# Nanobody variants against an SseB N-terminal domain protein

The target was the SseB protein N-terminal domain-containing protein from Pseudonocardiaceae.

Target sequence: MAYVPATVVAEDVAFELRRTAEGGLALPAYSTLDDLVRCCGPRQRWVSVRTEGVAECARACGADVVLWDVALPEEAFR

Starting nanobody, numbered sequentially along the chain: QVQLVESGGGLVQAGGSLRLSCAASGSTFNIKSMGWYRQAPGKQRELVAAITSLGVIIYADSVKGRFTISRDNAKNTVYLQMNSLKPGDTAVYYCNLRRKVGGGTERYWGQGTQVTVSS

All structures and binding outcomes described here were computed, and none was measured.

## Arg98Lys

When Arg98Lys was introduced into CDR3 of the starting nanobody, the predicted complex was far weaker. Arg98 had formed salt bridges with the target's Glu11 and Asp12, lain against Glu11 and hydrogen-bonded to its backbone. With lysine, no reliable binding arrangement emerged. The swap preserved the positive charge, so the loss probably reflected arginine's longer reach and its flat guanidinium group, which can serve several acceptors at once. The starting design remained the current lead.

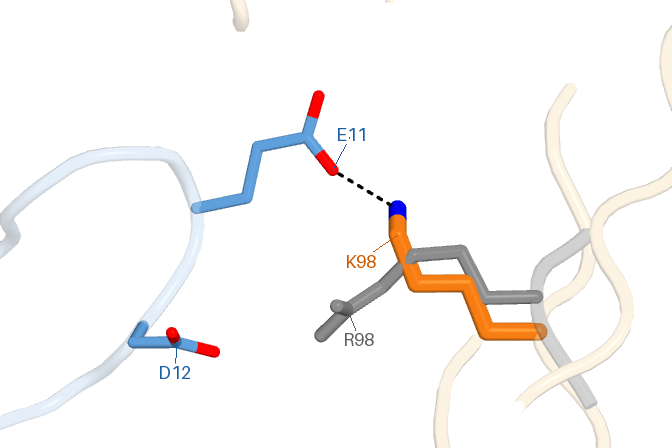
Arg98Lys near the target's Glu11 and Asp12, with the old side chain in gray, the new one in orange and target residues in blue. In every panel, a dashed line is a polar contact in that particular model; only those that persist from model to model count as bonds in the text.

## Leu54Glu

What Leu54Glu produced was much weaker predicted binding. In CDR2, Leu54 had rested against Glu56 on a target helix, and the variant could not be placed on the target with confidence. Although glutamate is charged at its tip, its carbon stem offers a surface for a nonpolar neighbor. The swap likely spoiled that fit while bringing like charges together, and it was dropped.

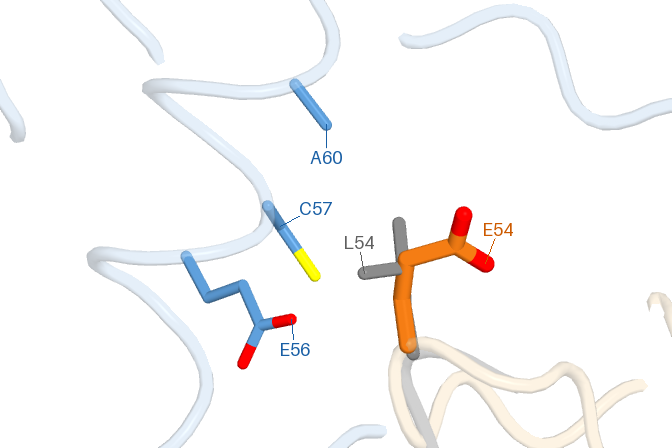
Leu54Glu with the target's Glu56, Cys57 and Ala60.

## Thr52Ser

With Thr52Ser in place, the target was predicted to be engaged far worse than by the current lead. Thr52, in CDR2, had only grazed the target's Glu11, yet the serine variant had no dependable docked structure. So faint a contact did not explain so large a loss. Threonine's branched side chain may have helped hold the loop in shape, and it was kept.

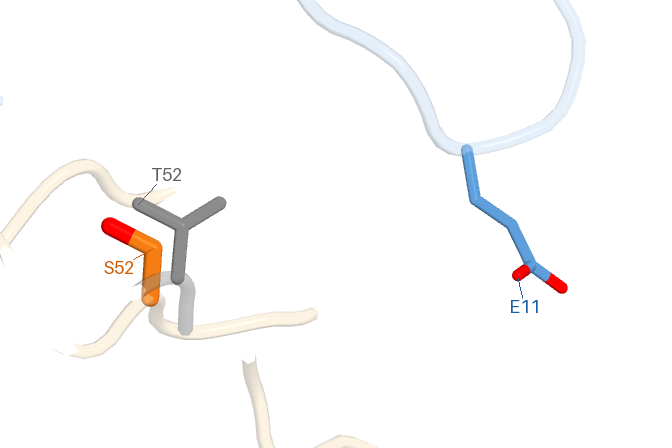
Thr52Ser beside the target's Glu11.

## Glu106Val

For the Glu106Val variant, the interface was predicted to bind better. Neither glutamate nor valine at this CDR3 position made lasting contact with the target, so the contacts gave no explanation. Removing a negative charge may have eased the approach to the target's acidic Glu11 and Asp12, or valine may have steadied the loop. This variant became the current lead, and Val106 was carried forward.

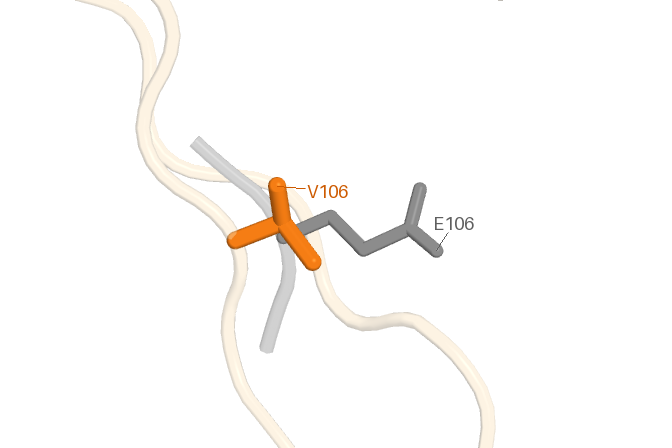
Glu106Val, with no target residue close enough to be drawn.

## Ser33Pro

When Ser33Pro was introduced, the modelled complex was far weaker than that of the current lead. Ser33, in CDR1, had hydrogen-bonded to the target's Glu11, and the proline variant yielded no trustworthy complex. Proline has neither a hydroxyl nor a backbone NH to donate, and its ring restricts the chain. The missing bond or a distorted CDR1 could have been responsible. Serine stayed.

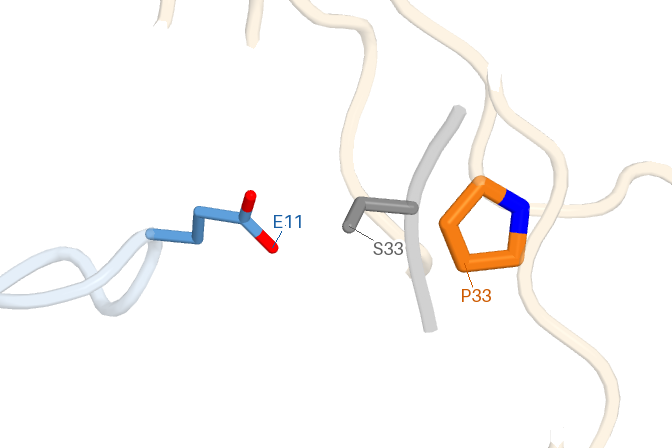
Ser33Pro next to the target's Glu11.

## Ala50Val

What Ala50Val produced was a large fall in predicted binding. Like the alanine before it, valine at this CDR2 position touched the target's Glu11. However, the nanobody's framework Tyr37 no longer pressed against that glutamate, and its Arg98 lost the hydrogen bond to the Glu11 backbone. The extra methyl groups seemed to crowd Glu11 away from its other partners, showing how a swap can keep its own contact at its neighbors' expense. Alanine was retained.

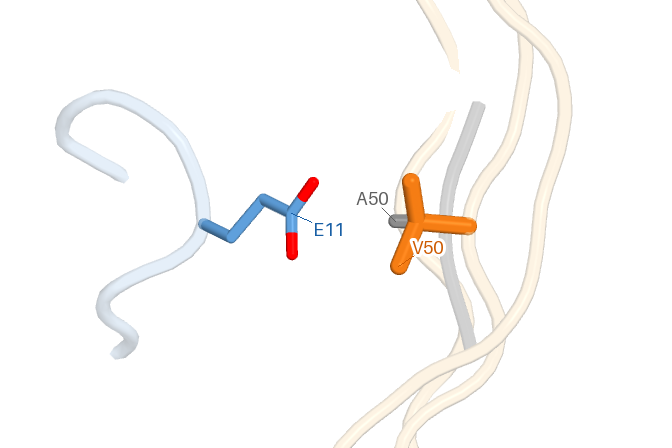
Ala50Val and the target's Glu11.

## Leu54Phe

With Leu54Phe in place, modelled engagement of the target was far worse than for the current lead. Leucine's contact with the target's Glu56 gave way to an uncertain placement of the nanobody. Phenylalanine kept the position nonpolar, so charge repulsion could not account for both swaps tried here. A broad, rigid ring probably fitted the helix surface less well than leucine's compact branch. The swap was discarded.

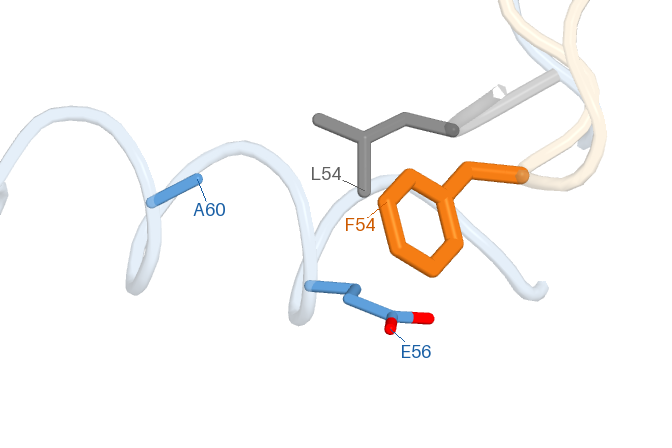
Leu54Phe facing the target's Glu56 and Ala60.

## Val56Trp

For the Val56Trp variant, the interface was expected to bind much worse. Val56, in CDR2, had nestled among the target's Val13, Val47 and Val49, a nonpolar patch on its strands. With tryptophan, no convincing bound structure was found. A patch that suited valine probably had no room for an indole ring, however hydrophobic. The current lead was unchanged.

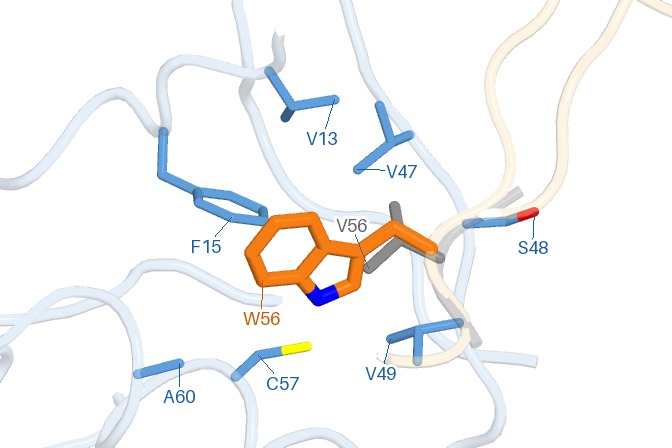
Val56Trp among target residues including Val13, Phe15, Val47 and Val49.

## Arg107Tyr

When Arg107Tyr was introduced, the predicted complex was weaker. Arg107, in CDR3, had formed a salt bridge with the target's Glu11, whereas tyrosine made no persistent contact. A tyrosine hydroxyl can donate a hydrogen bond, but it evidently did not stand in for a positive charge on a long, flexible arm. Arginine was kept.

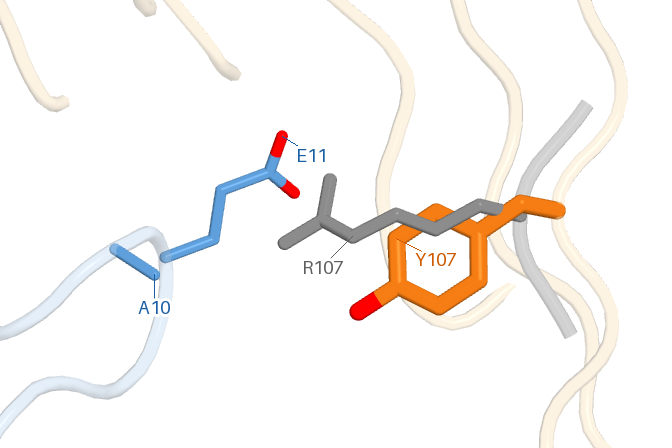
Arg107Tyr near the target's Ala10 and Glu11.

## Ser33Arg

What Ser33Arg produced was far weaker computed binding. Serine's hydrogen bond to the target's Glu11 was given up, and no well-defined complex resulted. Arginine complements glutamate in charge, but Glu11 was already hemmed in by nanobody side chains. Together with the proline result, this suggested that position 33 needed a small hydrogen-bond donor. The swap was not adopted.

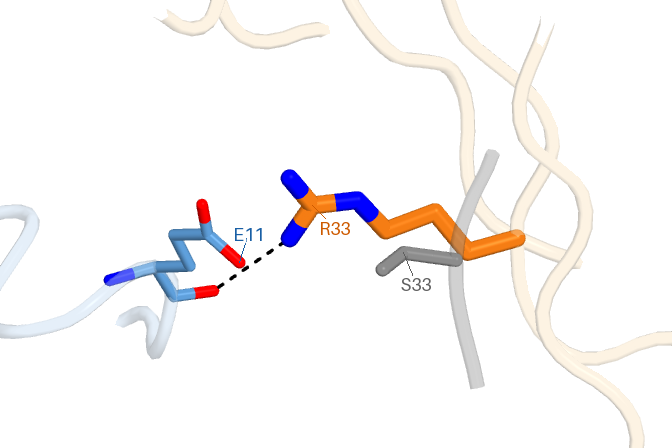
Ser33Arg beside the target's Glu11.

## Ile58Trp

With Ile58Trp in place, the target was predicted to be held far less well than by the current lead. Ile58, in CDR2, had fitted against the target's Val8, Glu11 and Val13, linking the nonpolar strand surface to the acidic loop. The tryptophan variant could not be docked reliably. As at nanobody position 56, the large ring likely overfilled the available space, so isoleucine stayed.

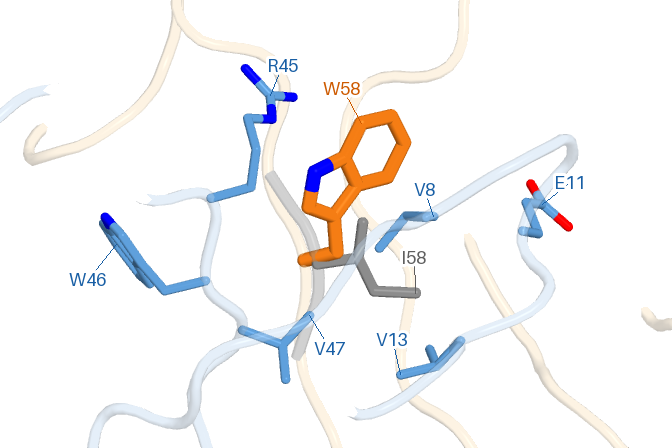
Ile58Trp with target residues including Val8, Glu11, Val13, Trp46 and Val47.

## Gly104Asp

For the Gly104Asp variant, the interface was predicted to bind about as well as before. Neither residue at this CDR3 position made sustained contact with the target, and the side chain presumably faced solvent. The added negative charge had no clear cost, which cautioned against explaining the earlier Glu106Val gain by net charge alone. The current lead kept its glycine.

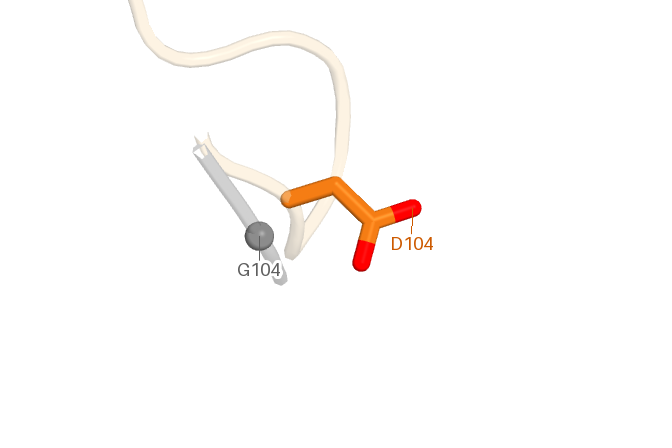
Gly104Asp, with no target residue near enough to appear.

## Ile57Met

When Ile57Met was introduced, the modelled complex was far tighter. Ile57, in CDR2, had contributed a hydrogen bond between its backbone and that of the target's Ser48, as neighboring strands do in a sheet. Methionine preserved that bond and also lay against the target's Met1, Ser48 and Val49. Its longer, unbranched side chain apparently reached surface that isoleucine could not, outweighing the loss of contact between the nanobody's Val56 and the target's Val49. The variant, carrying both Met57 and Val106, became the current lead.

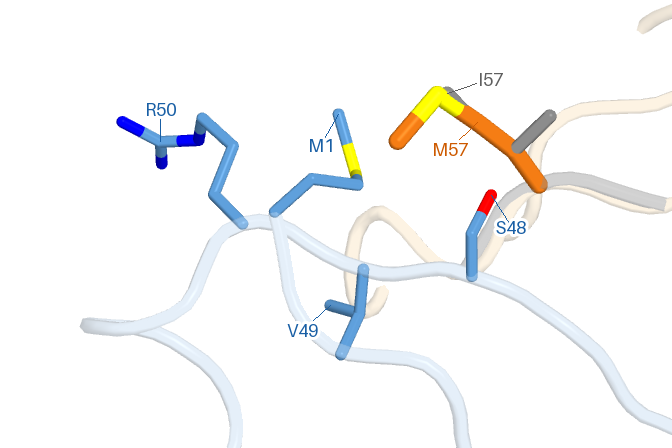
Ile57Met with the target's Met1, Ser48, Val49 and Arg50.

## Thr52Gly

What Thr52Gly produced was weaker predicted binding than that of the current lead. Thr52 had brushed the target's Glu11 and Val13, while glycine made no stable contact. Nearby, the nanobody's Val56 regained the target's Val49, and its Ile58 traded the target's Val13 for Val47. This shift fitted the idea that threonine helped position CDR2, though it did not explain why serine had cost more, in an earlier background, than glycine did here. Threonine was retained.

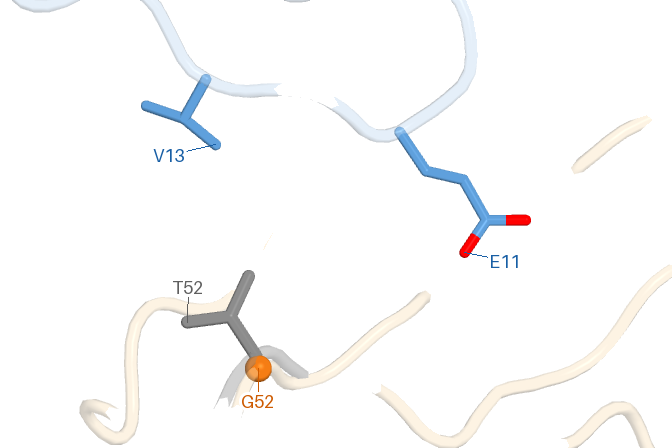
Thr52Gly near the target's Glu11 and Val13.

## Leu54Tyr

With Leu54Tyr in place, predicted engagement of the target fell far below that of the current lead. Tyrosine kept leucine's contact with the target's Glu56 and also reached Ala60, so the contacts alone did not account for the loss. Since glutamate and phenylalanine had also fared badly, the helix seemed to favor leucine's moderate size and aliphatic shape. The swap was set aside.

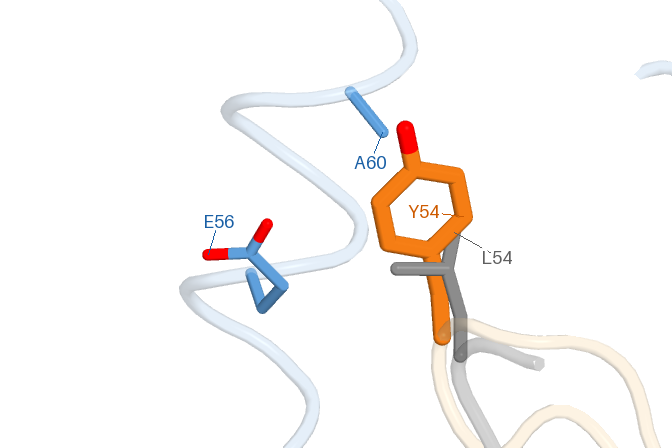
Leu54Tyr against the target's Glu56 and Ala60.

## Arg107Asp

For the Arg107Asp variant, the interface was computed to bind far worse. The salt bridge to the target's Glu11 disappeared, and aspartate found no regular partner. The nanobody's Arg98 also lost its packing and backbone hydrogen bond with Glu11, along with its salt bridge to the target's Asp12, which paired with the nanobody's Lys32 instead. Reversing the charge probably repelled the acidic loop and unsettled the surrounding network. The current lead stood.

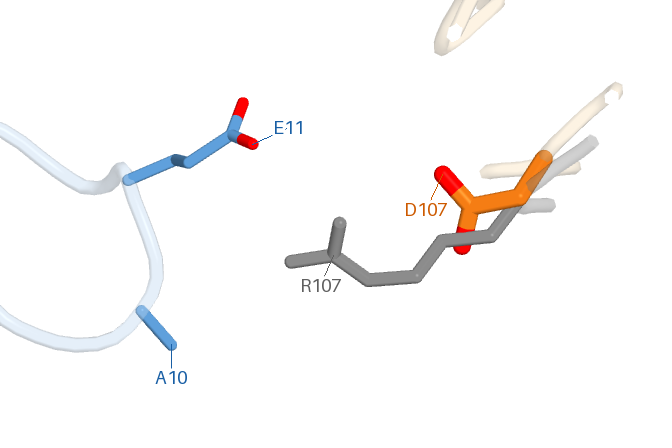
Arg107Asp near the target's Ala10 and Glu11.

## Arg107Asn

When Arg107Asn was introduced, the complex was predicted to be weaker. Asparagine made no enduring contact to replace the salt bridge to the target's Glu11, and the nanobody's Ala50 lost touch with that glutamate. A salt bridge from the nanobody's Lys32 to the target's Asp12 appeared again but did not compensate. The series at position 107 suggested a charge effect, since both neutral replacements hurt and the negative one hurt more. Arginine stayed.

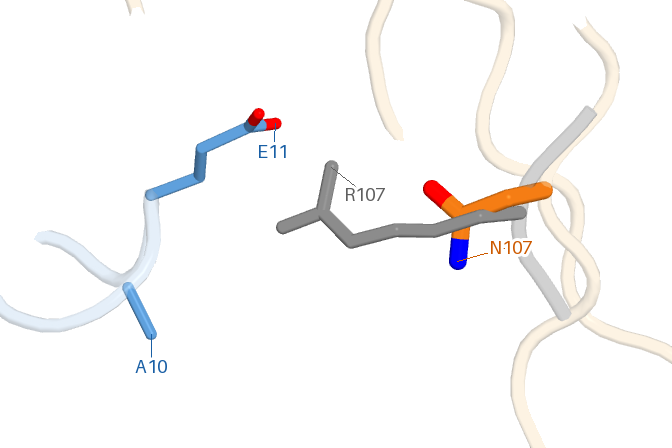
Arg107Asn beside the target's Ala10 and Glu11.

## Ile58Val

What Ile58Val produced was essentially unaltered predicted binding. Valine still touched the target's Val8 but exchanged Glu11 and Val13 for Val47. The nanobody's Leu47, Leu54 and Val56 gained contacts with the target's Ala10, Ala60 and Val13, respectively. Meanwhile, its Ser33 lost the hydrogen bond to Glu11, and its Arg98 lost both the salt bridge and the backbone hydrogen bond to that residue. New packing apparently offset the lost polar bonds. With no clear gain, the current lead kept isoleucine.

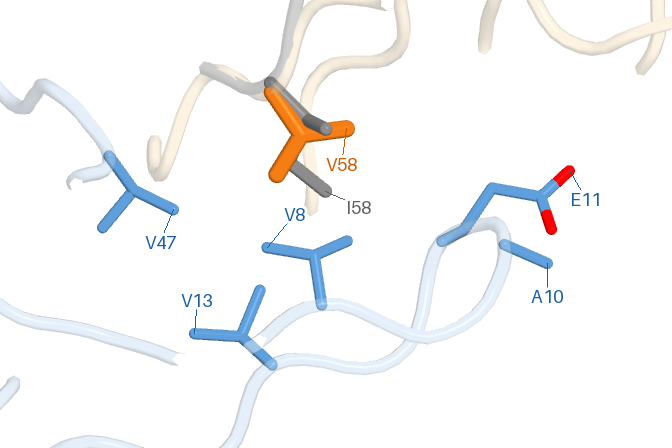
Ile58Val among the target's Val8, Ala10, Glu11, Val13 and Val47.

## The final design

The best design overall combined Ile57Met and Glu106Val. It was predicted to bind far better than the starting nanobody, and its interface was modelled with confidence.

Final sequence: QVQLVESGGGLVQAGGSLRLSCAASGSTFNIKSMGWYRQAPGKQRELVAAITSLGVMIYADSVKGRFTISRDNAKNTVYLQMNSLKPGDTAVYYCNLRRKVGGGTVRYWGQGTQVTVSS

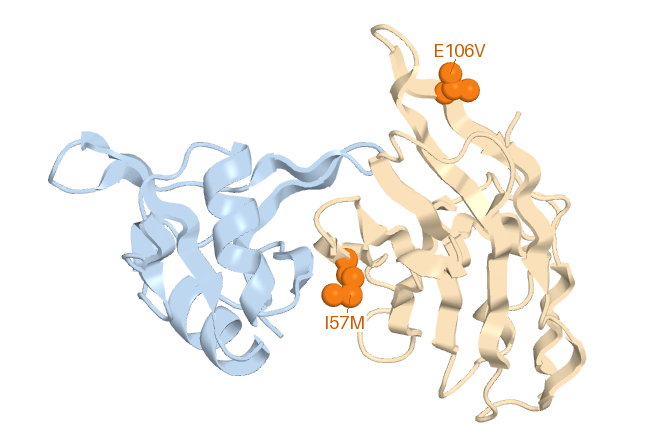
The whole final complex, with the target in pale blue, the nanobody in pale orange and the side chains of Met57 and Val106 as orange spheres.

## What this target wants from a binder

The predictions favored a close-fitting network around the target's Glu11. On the nanobody, this meant arginine at 98, which also reached the target's Asp12, arginine at 107, a small donor such as serine at 33, and alanine at 50 to leave room. Framework Tyr37 and Leu47 also contacted Glu11, and Lys64 lay against the target's Trp46, but these positions were not varied.

Along the target's strands and helix, the predictions favored nonpolar, nonaromatic side chains in CDR2. These were leucine at 54 against the target's Glu56, valine at 56 against its Val47, and isoleucine or valine at 58 against its Val8. Methionine at 57 gave the largest predicted gain, adding side-chain contact while preserving the backbone bond to the target's Ser48. Threonine at 52 and valine at 106 were also preferred, for reasons the contacts left unclear.

The predictions argued against aromatic rings at nanobody positions 54, 56 and 58, negative charge at 54 or 107, added bulk at 33 or 50, and proline at 33. Even conservative swaps, such as lysine at 98 or serine at 52, carried a large predicted cost, so each position appeared to need a matching shape as well as suitable chemistry.